Substitutions in a minibinder against a Lentisphaerota phosphatase

The target is a phosphatase from Lentisphaerota, possibly a single domain of the full protein, with this sequence: MKKLQIKSLIFDMDGTITVPSINFDRIRNELGILSGDIVEVIASWPQKKAATAWALIEKYEKDVLSLTKFQDGAQESLMKFKAHGIRLGLLTRNSRKSADAVLALLNVPFDIVLTREFPFIKPHPGPVLHMLREWKLRPAEALVIGDYIHDIESGKAAGAYSCFFENPGARSYSDHADYSVKSFRELEKIVLP

The starting design is a 63-residue minibinder: QKLSTEEWMEMLDKLMDKFMKEYKERKKKSKNGNSSSGDKKKEMKKLSKEFDKDYRELLKEYQ

Computed backbone of the complex, before any changes:
């Protein structure tokens, strides 16, 4: 079994670090968004309408914070990665406020946290490249992990390895990624000796 | 011709700095003016596309 020489891991938050909790169908109904990516649709709206929409999404992010559940073994595995000198990055389309609150519950220090306020958003490679620049790491030394196609595309566009995190009952993007895992334990087998 | 790791890091650093400088300039200008949401999005999309093109060329020379 070939081991990657990974020096950094870049995680999506929802559905990867946490068990999925945000009801996007409800958000769509309240905003009148029938199709398309919620972020892209809101970005196309007039500024005032978009601001109201973002305030609603932020409220949902806050409301579900108390229901946050982490993937089994996430804290333990992340601490193991740090103990092996691996850089941890978080790349989320959630707000900074939401990401900080979730990470405080997780109690694992991430080296870099990029949120929806960052100039680049997934699937653009910019967020991954920002982290690699800060860490002075090559693309092939990074693994981007997420549960949605935009995570995989962001990693591939940067020249990094990609890993699909499978959740029960969710759409599979495993055919698009270099690796697929169903748990943090499986991720350890790809990353650690 | 392949770039060395040091050459690649230097070029990536310059590309990211250029983008971030232009992004901050355009965001400051937009905040001070009455630009429409559509105009702001179009300008940011052009900046993002220029970055992506430049990075793809850099990546080809490194790999």
């Amino acid at each position: 079994m070939k081991k990657l020489q990974i020096k950094s891991l870049i995680f999506d938050m929802d559905g990867t670090i946490t068990v999925p909790s945000i009801n996007f169908d409800r958000i769509r109904n309240e905003l009148g968004i029938l199709s398309g990516d919620i972020v892209e649709v809101i970005a196309s709206w007039p500024q005032k309408k978009a601001a109201t929409a973002w305030a609603l999404i932020e409220k949902y992010e806050k409301d579900v914070l108390s229901l946050t559940k982490f993937q089994d073994g996430a804290q333990e595995s992340l601490m193991k990665f740090k103990a092996h000198g691996i850089r941890l990055g978080l790349l989320t389309r959630n707000s900074r406020k939401s990401a900080d609150a979730v990470l405080a519950l997780l109690n694992v220090p991430f080296d870099i946290v990029l949120t929806r306020e960052f100039p680049f958003i997934k699937p653009h490679p910019g967020p991954v490249l920002h982290m690699l620049r800060e860490w002075k790491l090559r693309p092939a030394e990074a693994l981007v992990i997420g549960d949605y196609i935009h995570d995989i595309e962001s990693g591939k566009a940067a020249g990094a390895y990609s890993c699909f995190f499978e959740n029960p009952g969710a759409r599979s993007y495993s055919d698009h990624a270099d690796y697929s895992v169903k748990s943090f334990r499986e991720l350890e087998k790809i990353v650690l000796p | 011709q392949k770039l060395s790791t040091e050459e690649w890091m230097e070029m990536l650093d310059k590309l990211m700095d250029k983008f971030m400088k232009e992004y901050k300039e355009r965001k400051k200008k937009s905040k001070n003016g009455n630009s429409s949401s559509g105009d702001k999005k179009k300008e940011m999309k052009k900046l993002s596309k220029e970055f992506d093109k430049d990075y793809r060329e850099l990546l080809k020379e490194y790999q």

The site centers on a target helix bearing Leu129, His130 and Arg133. A loop on one side contributes Pro119, Phe120 and His124, a loop on the other runs from Lys136 to Pro139, and Ala158 lies nearby. The binder's first helix spans this surface, with Thr5, Trp8 and Met9 at the Pro139 end, Leu12, Asp13, Met16 and Asp17 in the middle, and Phe19, Met20 and Tyr23 at the Pro119 end. Its second helix adds Ser48, Phe51, Tyr55 and Tyr62.

None of these binders has been made or assayed, so all structures and binding effects are predictions. Each mutant is built from the best design so far and compared with it.

Mutant 1. Leu12→Tyr is computed to be strongly unfavorable. The binder's leucine rests against target Leu129 and Arg133, whereas the tyrosine mutant cannot be placed on the target with confidence. A plausible inference is that the larger, rigid ring and its hydroxyl do not fit against the central helix, though there is no reliable structure to confirm a clash. Leu12 stays.

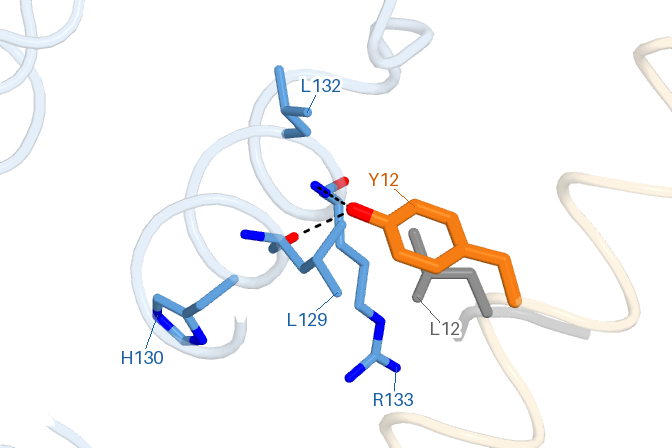
Leu12→Tyr is shown with the old side chain in gray, the new one in orange, and target Leu129, His130, Leu132 and Arg133 in blue. The close-ups each come from a single predicted structure, whose polar contacts are dashed; the description keeps to bonds found in a majority of the models.

Mutant 2. With Asp13→Gln, predicted affinity decreases sharply. The aspartate lies against target Arg133 and forms a salt bridge with it, and the mutant has no dependable bound arrangement. Glutamine can form hydrogen bonds but carries no charge, which suggests that polarity alone is a poor replacement for the attraction to the arginine. The aspartate is retained.

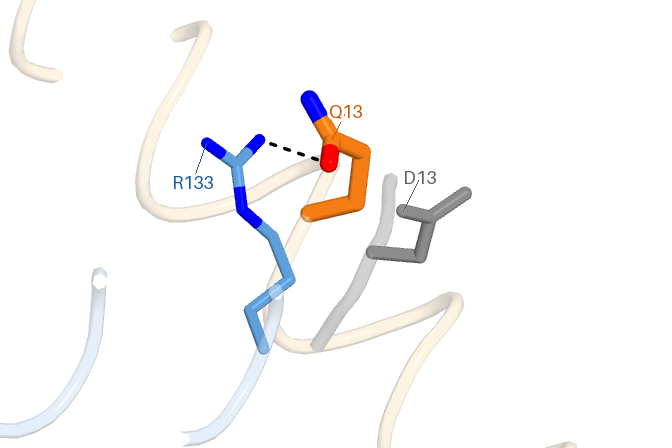
Asp13→Gln is shown beside target Arg133.

Mutant 3. The predicted effect of Met20→Phe is positive. Methionine contacts target Pro119, and phenylalanine keeps that contact while also reaching Phe118. Aromatic rings sit well against proline and against one another, so broader coverage of this loop is a likely cause. Elsewhere, the backbone of binder Leu3 gains a hydrogen bond to target Arg138, binder Lys41 gains one to the backbone of target Trp45, and binder Asp52 meets target His124. This mutant becomes the best design so far.

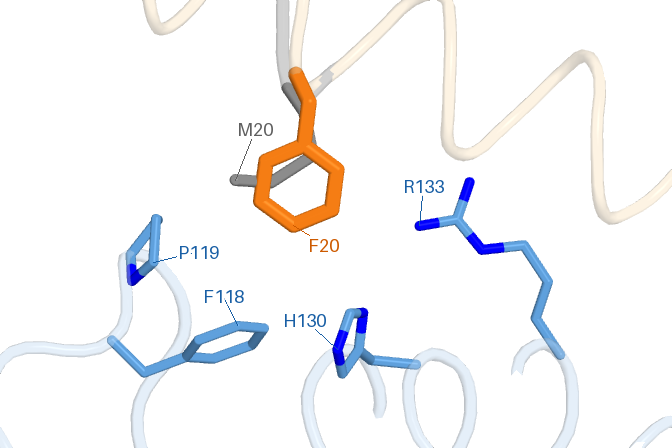
Met20→Phe is shown with target Phe118, Pro119, His130 and Arg133.

Mutant 4. Glu43→Ala leaves predicted affinity about the same. Neither side chain at this position in the binder's second helix makes lasting contact with the target, so removing the charge probably takes nothing from the interface. The substitution is not carried forward.

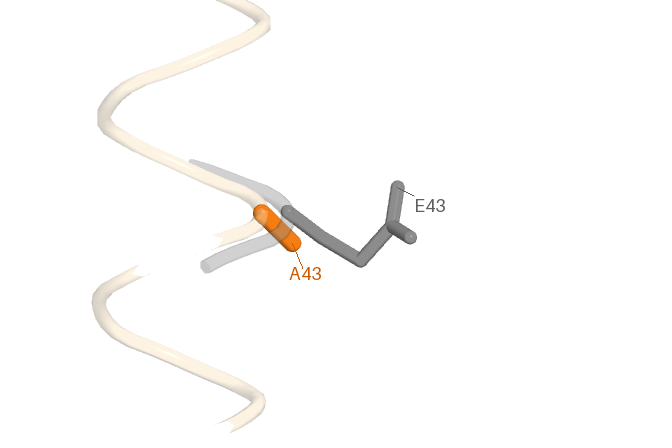
Glu43→Ala is shown with no target residue near enough to draw.

Mutant 5. Tyr23→Trp is computed to be roughly neutral. Tryptophan lies on target Pro119 as tyrosine does, and its larger ring system finds no additional partner. Hydrogen bonds to target Arg138 from binder Thr5 and the Leu3 backbone disappear at no evident cost. The design keeps Tyr23.

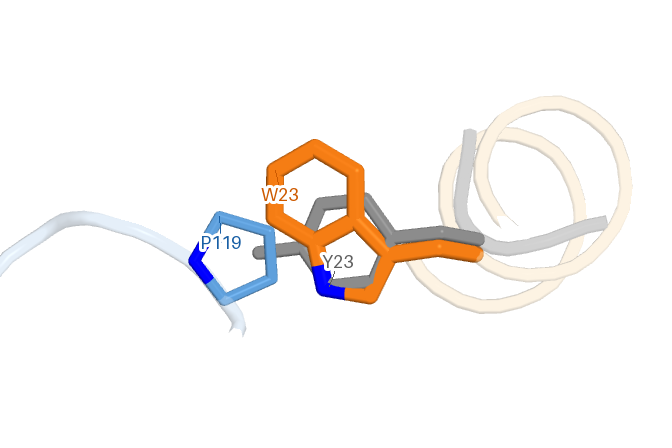
Tyr23→Trp is shown next to target Pro119.

Mutant 6. Met16→Ala has a large negative predicted effect. The methionine reaches across target Leu129, His130 and Arg133 in the middle of the site, and with alanine no convincing complex emerges. A methyl group is probably too short to cover this surface, leaving a gap at the center of the interface. Met16 remains.

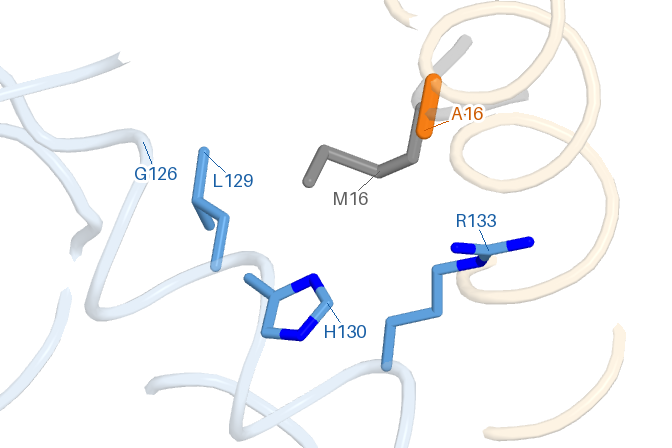
Met16→Ala is shown with target Gly126, Leu129, His130 and Arg133.

Mutant 7. For Phe19→Thr, predicted affinity decreases. Phenylalanine covers both Pro119 and Phe120 of the target, while the smaller, more polar threonine reaches only Phe120. Binder Phe51 also trades its contact with target Phe120 for one with Gly126, and the hydrogen bonds from binder Leu3 and Lys41 are lost. The ring at position 19 may therefore hold together a nonpolar cluster involving both binder helices, and it stays in the design.

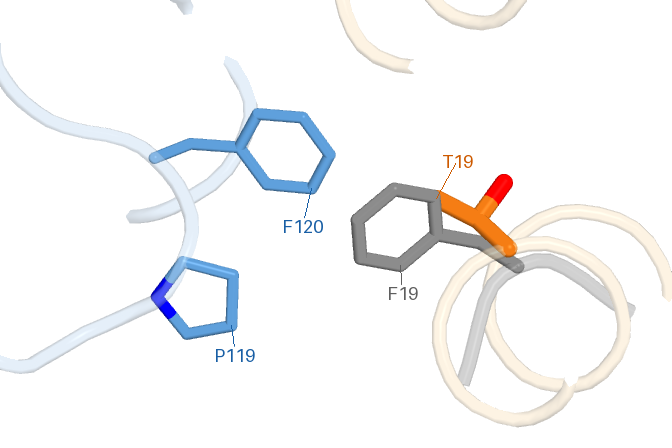
Phe19→Thr is shown alongside target Pro119 and Phe120.

Mutant 8. Tyr23→Glu makes little difference to predicted affinity. Glutamate still touches target Pro119, presumably through its methylene groups, although the binder's Leu3 backbone loses its hydrogen bond to target Arg138. Since tyrosine, tryptophan and glutamate fare alike, this edge position seems to have little need for a ring. The best design so far is unchanged.

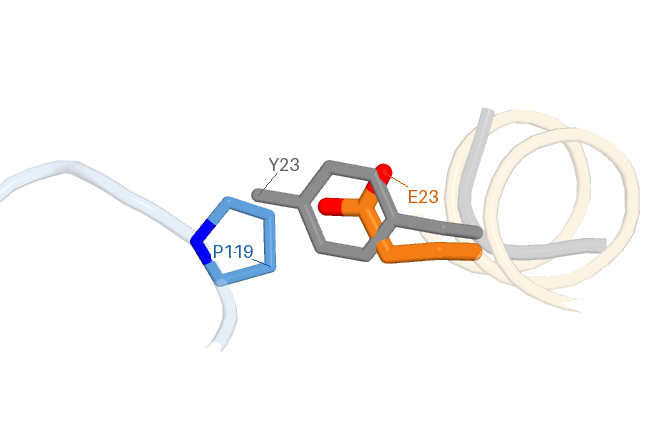
Tyr23→Glu is shown with target Pro119.

Mutant 9. Met16→Ile is computed to be highly unfavorable. Where methionine contacts target Leu129, His130 and Arg133, isoleucine leaves the binder without a well-defined placement. It is hydrophobic and similar in volume, but shorter and branched next to the backbone. Together with the alanine result, this suggests that the position depends on methionine's reach and flexibility, and Met16 is again retained.

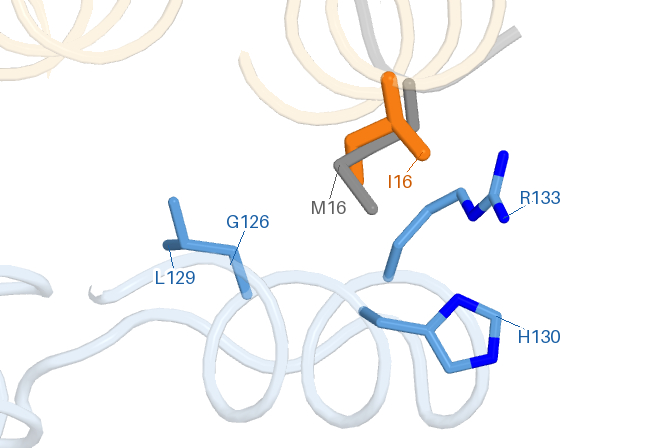
Met16→Ile is shown among target Gly126, Leu129, His130 and Arg133.

Mutant 10. The predicted effect of Tyr55→His is about neutral. Tyrosine lies against target Leu129 and Ala158 and hydrogen-bonds to the Ala158 backbone. Histidine keeps Leu129, gives up Ala158 and touches Pro125 instead, while the binder's Lys41 hydrogen bond and Asp52 contact drop away. The new packing may offset these losses, or the lost interactions may be worth little. Tyr55 is kept.

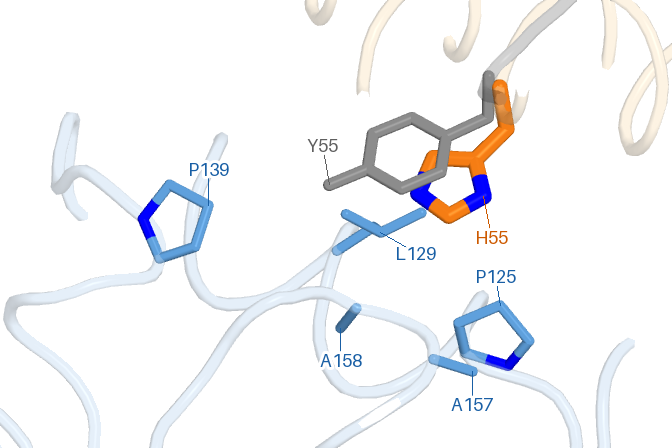
Tyr55→His is shown with target Pro125, Leu129, Pro139, Ala157 and Ala158.

Mutant 11. Met9→Arg decreases predicted affinity. Methionine runs along target Lys136, Leu137 and Arg138, but arginine touches only Lys136. Binder Leu3 and Thr5 lose their hydrogen bonds to Arg138, and binder Met16 loses contact with target Leu129. The loop already carries positive charge, so it probably repels another cation while accepting a neutral chain against its hydrocarbon portions. The substitution is dropped.

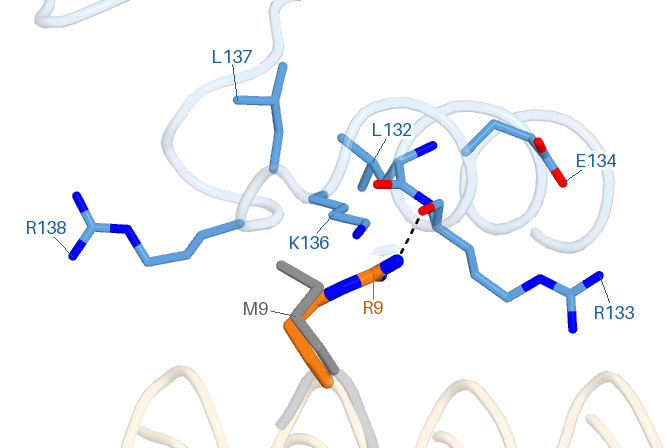
Met9→Arg is shown with target Leu132, Arg133, Glu134, Lys136, Leu137 and Arg138.

Mutant 12. With Phe20→Gly, the predicted effect is strongly negative. The contacts with target Phe118 and Pro119 vanish with the ring, glycine makes no persistent contact of its own, and the binder's Leu3 hydrogen bond is lost. The order of phenylalanine, methionine and glycine follows how much of the loop each covers, which supports packing as the explanation. Glycine may also destabilize the binder's helix. Phe20 stays.

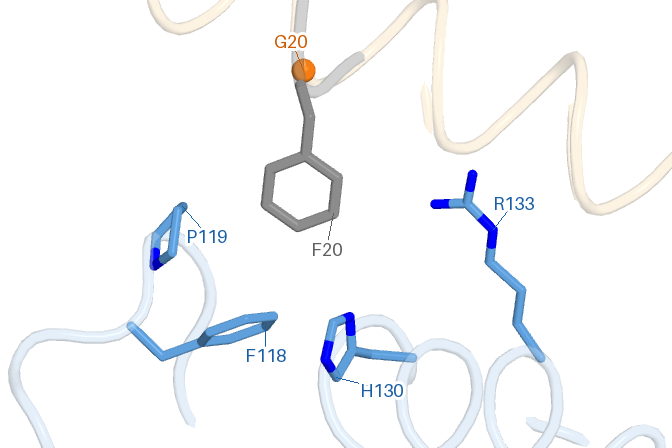
Phe20→Gly is shown near target Phe118, Pro119, His130 and Arg133.

Mutant 13. Trp8→Tyr is computed to be strongly favorable. Both rings rest on target Pro139, and the other changes are losses: the hydrogen bonds from binder Leu3 and Thr5 to target Arg138, and the contact of binder Leu12 with target Arg133. These contacts do not explain the gain, although the smaller ring might fit more easily beside the loop. This mutant, carrying Tyr8 and Phe20, becomes the best design so far.

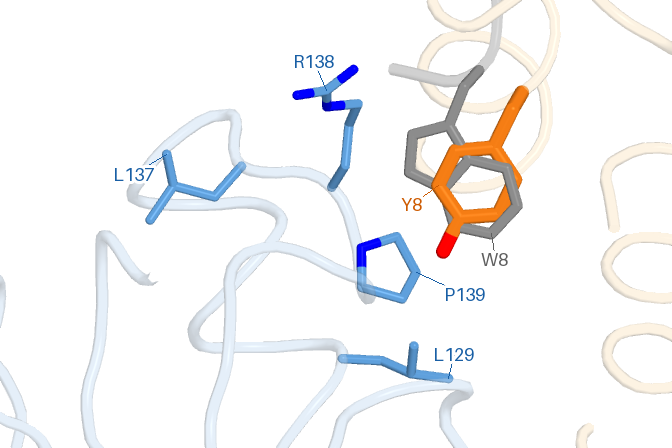
Trp8→Tyr is shown with target Leu129, Leu137, Arg138 and Pro139.

Mutant 14. After Ser37→Lys, predicted affinity is essentially unchanged. Serine only grazes target Gln47, whereas the longer lysine settles against it, and binder Lys41 gains a hydrogen bond to the backbone of target Trp45. Such peripheral polar interactions may add little because they compete with water. Ser37 remains.

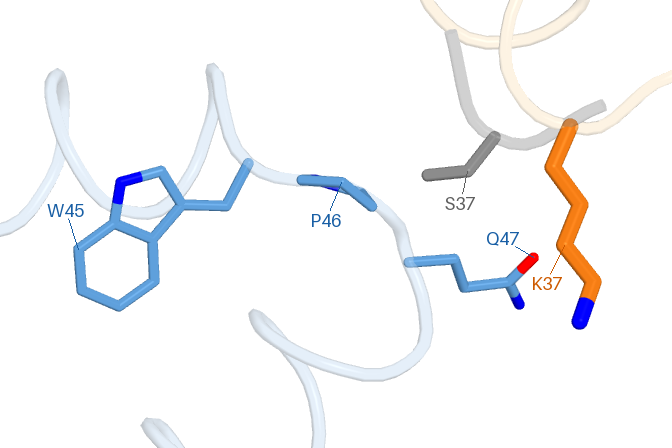
Ser37→Lys is shown beside target Trp45, Pro46 and Gln47.

Mutant 15. Asp13→Phe is computed to be unfavorable. The ring touches target Leu132, Arg133 and Lys136 but cannot form aspartate's salt bridge with Arg133. Binder Tyr8 leaves target Pro139, and binder Met9 exchanges Lys136 and Leu137 for that proline. Binder Phe20 gains contact with target His130, and binder Ser37 a hydrogen bond to target Gln47. As with glutamine, the missing charge is a likely cause, perhaps softened here by the extra packing. Asp13 is kept.

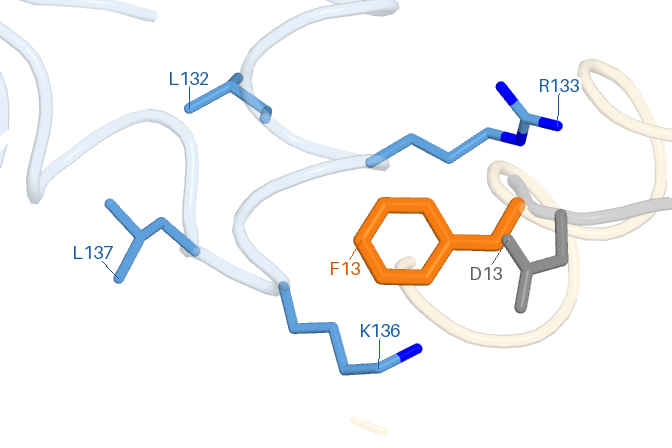
Asp13→Phe is shown with target Leu132, Arg133, Lys136 and Leu137.

The best design overall is mutant 13, which carries Trp8→Tyr + Met20→Phe. Its interface is modelled with confidence, and its predicted binding is far better than that of the starting design.

Its sequence is: QKLSTEEYMEMLDKLMDKFFKEYKERKKKSKNGNSSSGDKKKEMKKLSKEFDKDYRELLKEYQ

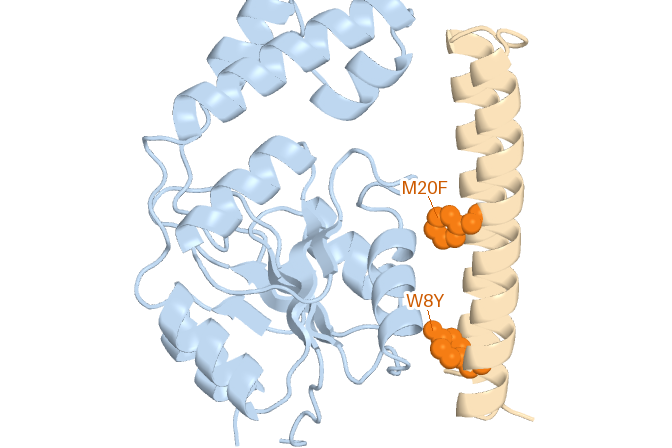
The final complex is shown with the target in pale blue, the binder in pale orange, and the side chains from Trp8→Tyr + Met20→Phe as orange spheres.

The predictions favor a binder that lays a well-fitted, largely nonpolar face across the target's central helix and places negative charge beside Arg133. In the middle, that means leucine at binder position 12, a long, flexible methionine at 16 and aspartate at 13. At one end, they favor phenylalanines at 19 and 20 over the target loop from Phe118 to Phe120. At the other, they favor tyrosine over tryptophan at 8, against target Pro139, and uncharged methionine at 9. Binder Asp17, which also pairs with target Arg133, and binder Phe51 belong to the modelled interface, but no substitution probes them.

Binder positions 23, 37, 43 and 55 tolerate the substitutions tried without benefiting from them, and added contacts alone do not ensure higher predicted affinity. The predictions argue against a bulky ring at 12, loss of the charge at 13, a short or branched side chain at 16, small residues at 19 or 20, and positive charge at 9.